# Tracing a minibinder's interface with D-aminoacyl-tRNA deacylase

The starting design was an 82-residue minibinder set against bacterial D-aminoacyl-tRNA deacylase. All structures and outcomes here came from computation, not experiment.

Target sequence: MRAVVQRVTSAELRVKREGEWHRHAGIGQGLVVFGGLEAADGDRDIEWMGSKIANLRVFDDQAGKMNLSLLDLVAAGTEPGLLLVSNFTVAGNAQKGRRPDFFNAMKPPTASLVFDEFVRTCHRLAQGVIVVSGLFGAEMHVVVGNDGPVTIWLDSKG

Starting design: NKAFKEAVEEAFKYYRKQGYSADEFAEYMEEEGKYLIKYFLNKGKFDPEKDYEFEFEFEDDDGKILEVEVSVNPKSQTLTIR

Computed backbone of the complex, before any changes:
């Protein structure tokens, strides 16, 4: 499983329904995760990814060093957000040619089921975090206030 | 087994919106169904020593009802649509 993680001051996700854009989800300070499932991903990959995201030390401590995770922010009495966005193109390959390919991306219906489990895994592992998600397979607009910027790429397969 | 049937029904709705015919969806699912079977095996939803049969009714854009029979062999991780 691949993810692009952004530290944010805020984020908003809108979905297109019947030709119109509707606000679906949003967070204040926290993380936005664009997650791409690969064809062979399973429970081990989503567990690893959820644990990594919950414990990722990218928030500043009182000394201004990136030493605090989402869970550390919760323990300090704040309510950080985690916005999970299904994005199969993160599993894409553009190493050869000018056109990305997505042969190794997990496909519907399996991708929807596994991504829903990933969201549930994040709810379980990120206790006290405001966990919200996009709508799988929907056309989405995501507006992020990247804070830093801080952008981390994660791969459950190394 | 109800969750498997629901997943296939949702997949049909999804690919119909992408312009897939029932035949195109059948070809897609016969290729990609191994991943769906593997998912349900890992969740303990299938006995690997049993074969399963499911019946579906799909409505196309013309209002025609298409009756589809899906055979699942979890041991071989194969899905066949008729």
């Amino acid at each position: 499983m691949r993810a692009v993680v952004q530290r944010v001051t805020s984020a908003e996700l809108r979905v297109k329904r019947e030709g119109e854009w509707h606000r679906h989800a949003g967070i204040g300070q926290g993380l936005v995760v664009f997650g791409g499932l690969e064809a062979a991903d399973g429970d081990r990959d989503i567990e690893w990814m959820g644990s990594k995201i919950a414990n990722l030390r990218v928030f500043d401590d009182q000394a201004g060093k990136m030493n605090l995770s989402l869970l550390d922010l919760v323990a300090a009495g704040t309510e950080p957000g985690l916005l999970l966005v299904s994005n199969f193109t993160v599993a894409g390959n553009a190493q050869k040619g000018r056109r990305p390919d997505f042969f190794n991306a997990m496909k519907p219906p399996t991708a929807s089921l596994v991504f829903d489990e990933f969201v549930r895994t994040c709810h379980r592992l990120a206790q006290g975090v405001i966990v919200v998600s996009g709508l799988f397979g929907a056309e989405m607009h995501v507006v992020v206030g990247n804070d830093g910027p801080v952008t981390i790429w994660l791969d459950s397969k190394g | 087994n109800k969750a498997f049937k629901e997943a296939v029904e949702e997949a049909f709705k999804y690919y119909r919106k992408q312009g897939y015919s029932a035949d195109e969806f059948a070809e897609y699912m016969e290729e990609e169904g191994k991943y769906l079977i593997k998912y349900f095996l890992n969740k303990g939803k299938f006995d690997p020593e049993k074969d399963y049969e499911f019946e579906f009714e799909f409505e196309d854009d013309d209002g025609k009802i298409l009756e589809v029979e899906v055979s699942v062999n979890p041991k071989s991780q194969t899905l066949t649509i008729r």

The binder rested two helices on the target. From helix 1, A11 touched target P109, Y14 and Y15 touched P108, and Y14 also reached G137. From helix 2, Y28 hydrogen-bonded to the target's P108 backbone, M29 and L36 lay against P109, and Y35 and the L36 backbone met T110. Farther along, binder Y39, F40 and K43 together covered target L113, V114, E117 and D43.

Each step made substitutions in the current lead, the best binder so far.

## Step 1: Y28M and Y39T

Y28 hydrogen-bonded to the target's P108 backbone, while Y39 lay across L113, V114 and E117 and hydrogen-bonded to E117. Replacing both greatly weakened predicted binding. No reliable pose emerged. Methionine lacks the hydroxyl and threonine is much shorter than tyrosine, so either could have been responsible.

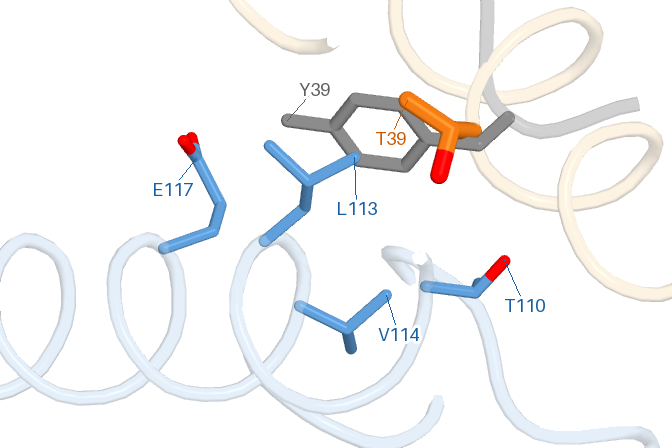
Y39T beside target T110, L113, V114 and E117, with the old side chain gray, the new one orange and target residues blue. Here and below, any dashes link polar atoms that lie close in one sampled model; a bond that most other predictions lack is treated as absent in the text.

## Step 2: Y14L and Y39R

Y14 touched target P108 and G137, and Y39 covered the helix around V114. The computed verdict on this pair was strongly unfavorable, and the binder's placement became uncertain. Arginine may have suited that largely nonpolar patch poorly, though Y14L could also have contributed.

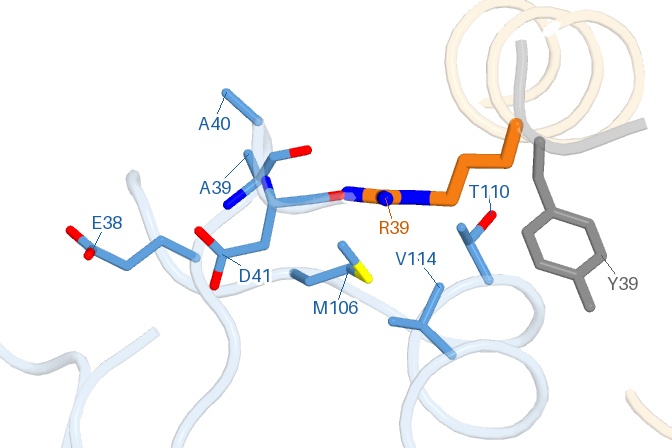
Y39R overlaid on the earlier design's pose, near target residues including D41, M106, T110 and V114.

## Step 3: K43E

Binder K43 formed salt bridges with target D43 and E117. The predicted effect of glutamate was to weaken binding. The variant had no dependable pose, probably because a negative charge now faced two carboxylates.

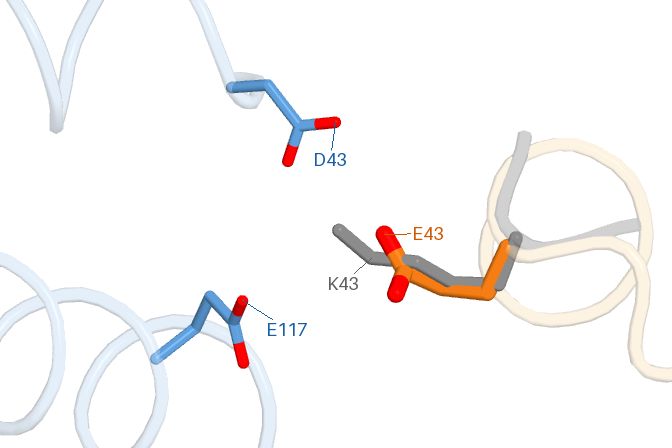
K43E with target D43 and E117.

## Step 4: Y28F and Y39I

These substitutions removed the hydroxyls available to the target's P108 backbone and E117. In this variant, modelled binding was far weaker than in the current lead, with no clear docking position. Retaining a ring at 28 and a hydrophobe at 39 was not enough, although their separate costs were unknown.

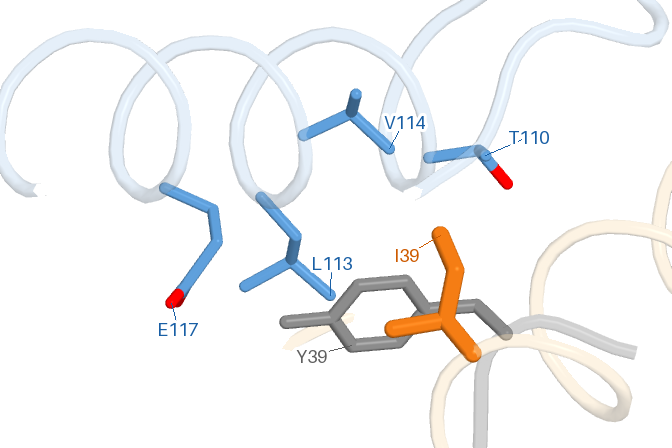
Y39I with target T110, L113, V114 and E117.

## Step 5: Y35K and N42R

Both sites were on helix 2, where Y35 rested on target T110 and N42 had no lasting contact. The pair improved predicted binding and became the current lead. K35 only grazed T110, while R42 formed a salt bridge with target D43. That bridge was a plausible source of the gain, though neither substitution was tested alone.

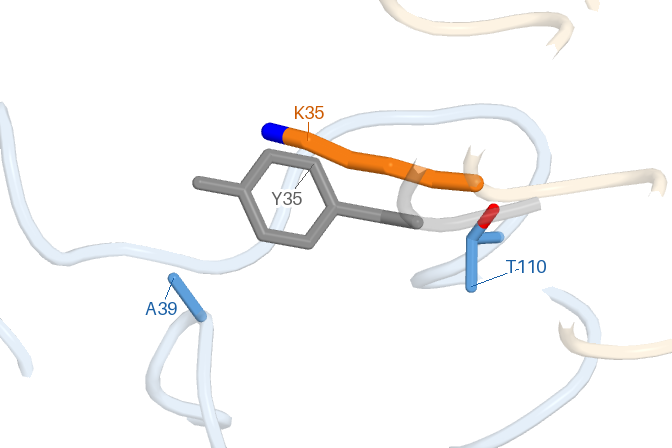
Y35K with target A39 and T110.

## Step 6: A7E and Y28W

In the current lead, A7 of helix 1 touched target L113, and Y28 still bonded to the P108 backbone. The predicted verdict was strongly unfavorable. No trustworthy pose was found. A charge beside leucine could have been costly, as could a larger ring without tyrosine's hydroxyl.

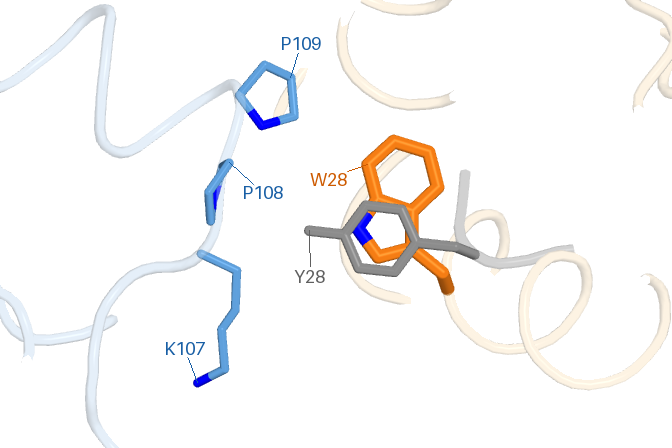
Y28W with target K107, P108 and P109.

## Step 7: K35F and R42L

K35 skimmed target T110, and R42 paired with target D43. Making both hydrophobic weakened predicted binding. F35 made no more of T110 than lysine had, and L42 had no persistent contact. The salt bridge was apparently surrendered for nothing in return.

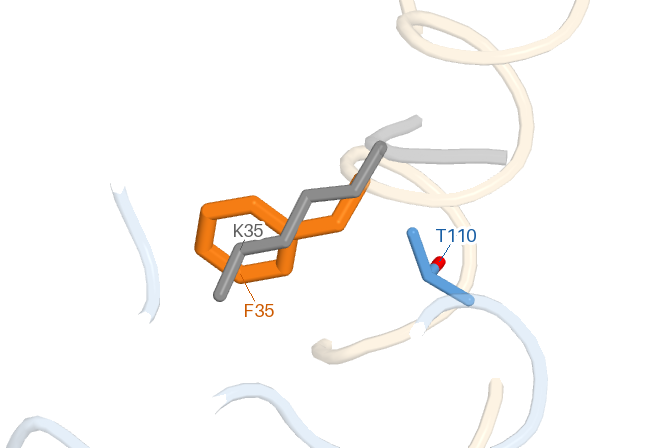
K35F with target T110.

## Step 8: F58L

F58, on strand 1, had no regular contact with the target. With leucine there, modelled binding was stronger than in the current lead, so F58L was kept. L58 also stayed off the interface, leaving the gain unexplained by contacts.

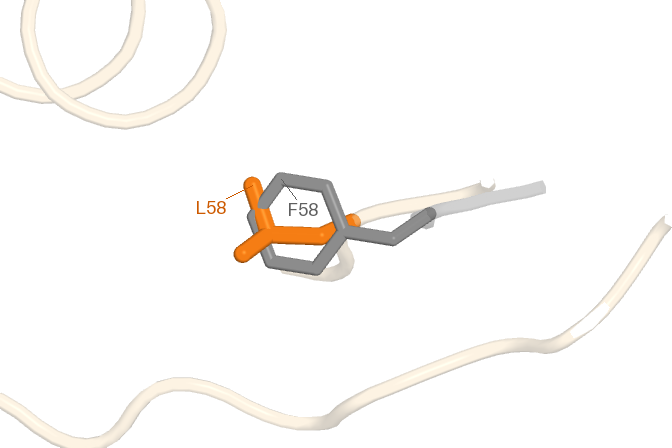
F58L, with no target residue near enough to draw.

## Step 9: A11L and R42N

A11 sat against target P109, and R42 bridged to target D43. These substitutions sharply weakened predicted binding, and the pose became unreliable. Because the starting design had docked with N42, suspicion fell on leucine crowding P109, though losing the bridge may have added to the cost.

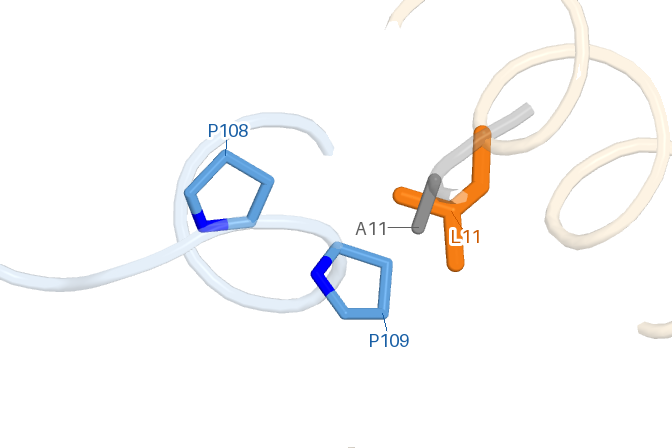
A11L with target P108 and P109.

## Step 10: F40Q and K43R

F40 lay on target L113, while K43 bridged D43 and E117. The computed verdict was strongly unfavorable. R43 kept both bridges, but Q40 scarcely reached L113. Binder Y39 lost its T110 contact and E117 hydrogen bond, and binder E32 left K107. New contacts from binder E10 to target S112 and binder L36 to L113 did not compensate. Losing phenylalanine may have unsettled the helix, though arginine's bulk could also have mattered.

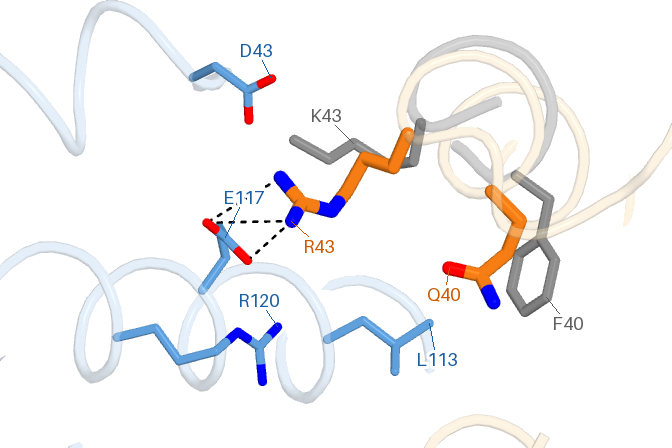
K43R and F40Q with target D43, L113, E117 and R120.

## Step 11: Y15L and P74A

Y15 touched target P108, whereas P74 lay in a loop with no consistent target contact. Their replacement was predicted to strengthen binding, and both substitutions were carried forward. Neither new residue held a contact, but binder Y28 now packed against P108. The smaller L15 may have let Y28 settle closer, although an effect of P74A could not be excluded.

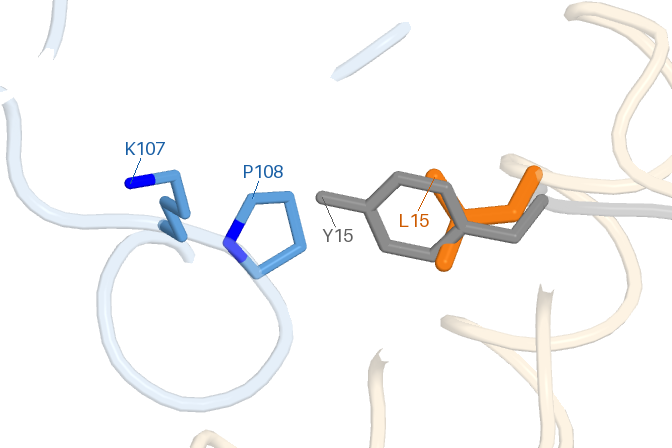
Y15L with target K107 and P108.

## Step 12: R42H and K43A

Both old side chains paired with target D43, and K43 also engaged E117. In this variant, expected binding was weaker than in the current lead. H42 managed a hydrogen bond to D43, but A43 lost touch with the target, and binder Y39 let go of E117. A mostly neutral histidine probably could not replace two positive charges.

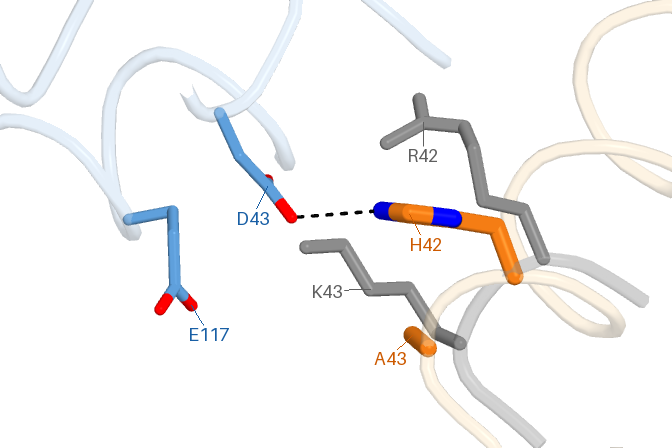
K43A and R42H with target D43 and E117.

## Step 13: Y14M and Y39F

Y14 touched target P108 and G137, while Y39 spanned T110, L113, V114 and E117, hydrogen-bonding to the last. The pair had essentially no effect on predicted binding and was not kept. M14 retained both contacts and added target F136, and F39 kept the packing without the hydrogen bond. The ring at 39 thus seemed more important than its hydroxyl, unless M14 was masking a loss.

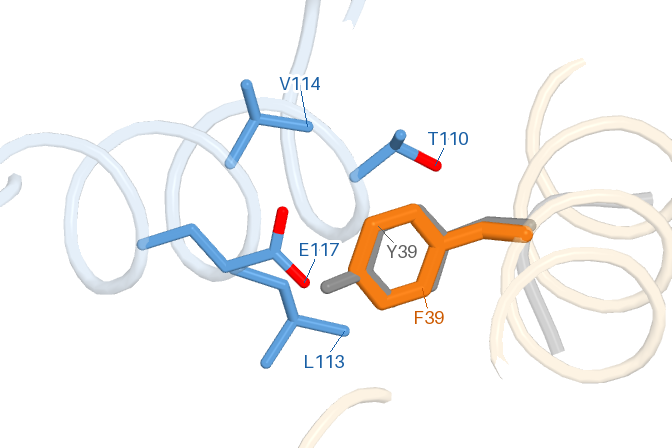
Y39F with target T110, L113, V114 and E117.

## Step 14: K43N

Binder K43 bridged target D43 and E117 and also lay along E117. For asparagine, the computed verdict was unfavorable. N43 merely brushed E117, suggesting that a short, neutral polar group could not substitute for a long, positive one.

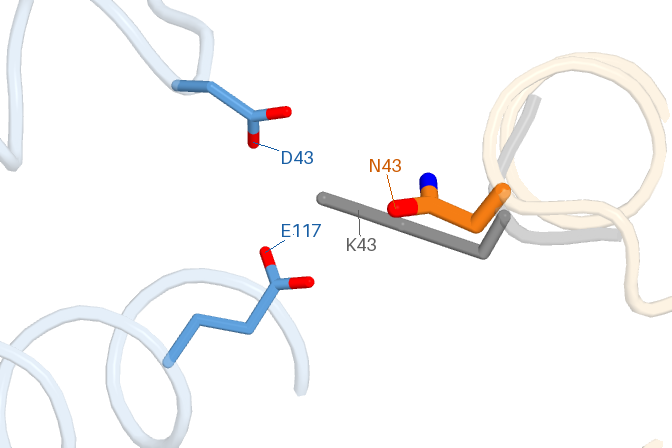
K43N with target D43 and E117.

## Step 15: Y28N and R42L

Y28 packed against target K107 and P108 and bonded to the P108 backbone, while R42 paired with D43. The predicted effect was a severe weakening, with no credible pose. R42L had been part of a milder loss in step 7, hinting that asparagine's short reach and missing ring added to the damage.

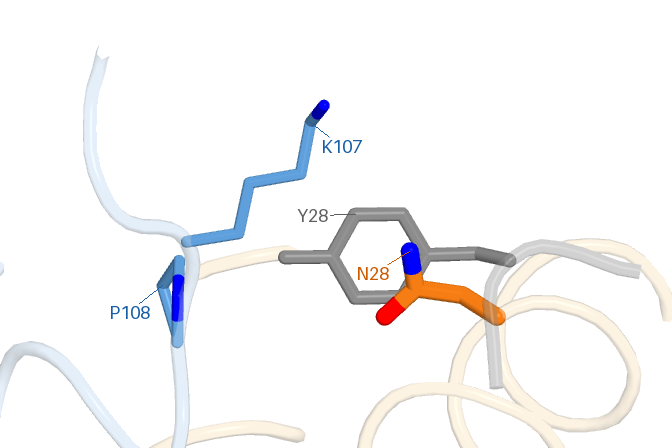
Y28N with target K107 and P108.

## Step 16: A7F and Y28A

A7 lightly touched target P109 and L113, and Y28 held K107 and P108. Modelled binding was far weaker than in the current lead, and the binder could not be placed with confidence. Alanine removed the ring and hydroxyl at 28, while phenylalanine may have overfilled the space at 7.

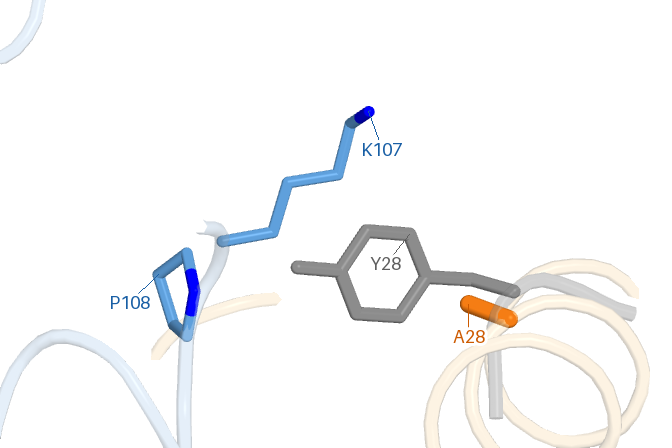
Y28A overlaid on the earlier design's pose, with target K107 and P108.

## Step 17: L36H

L36, on helix 2, packed against target P109. Histidine greatly weakened predicted binding and left no convincing pose. This lone substitution suggested that a rigid, polar ring fitted poorly where leucine had met proline's nonpolar surface.

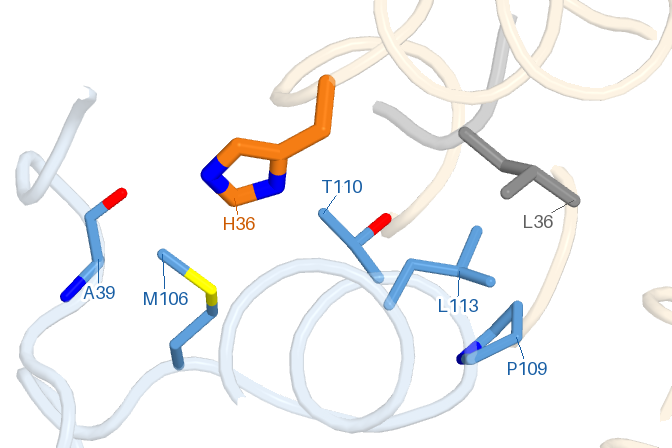
L36H overlaid on the earlier design's pose, near target A39, M106, P109, T110 and L113.

## The resulting design

The best design came from step 11 and carried Y15L, Y35K, N42R, F58L and P74A. Its predicted binding was far better than the starting design's, and its interface was modelled with confidence.

Final sequence: NKAFKEAVEEAFKYLRKQGYSADEFAEYMEEEGKKLIKYFLRKGKFDPEKDYEFEFELEDDDGKILEVEVSVNAKSQTLTIR

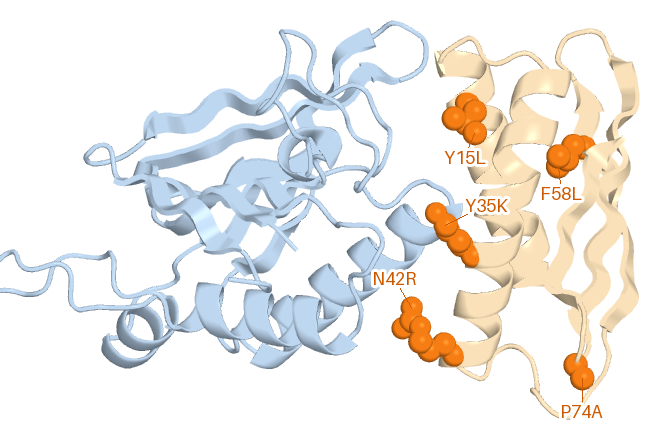
The final complex, with the target pale blue, the binder pale orange and side chains differing from the start as orange spheres.

## What this target wants

Around target K107, P108 and P109, the predictions favored close packing by binder A11, Y14, Y28, M29, E32 and L36. Small residues looked safest at 7 and 11, and leucine at 36. Tyrosine at 28 supplied both packing and a backbone hydrogen bond, and every variant replacing it fared far worse, although each carried a second substitution. Position 14 accepted methionine alongside Y39F.

Along the target helix from T110 to E117, the predictions favored an aromatic ring at binder position 39, with phenylalanine also worth retaining at 40. At target D43 and E117, they favored long, positive side chains, specifically binder R42 and K43.

The predictions argued against acidic or short neutral residues at 43 and histidine at 36. Less certainly, since these were paired substitutions, they also disfavored bulk at 7 or 11, negative charge at 7, and losing the ring at 28, 39 or 40.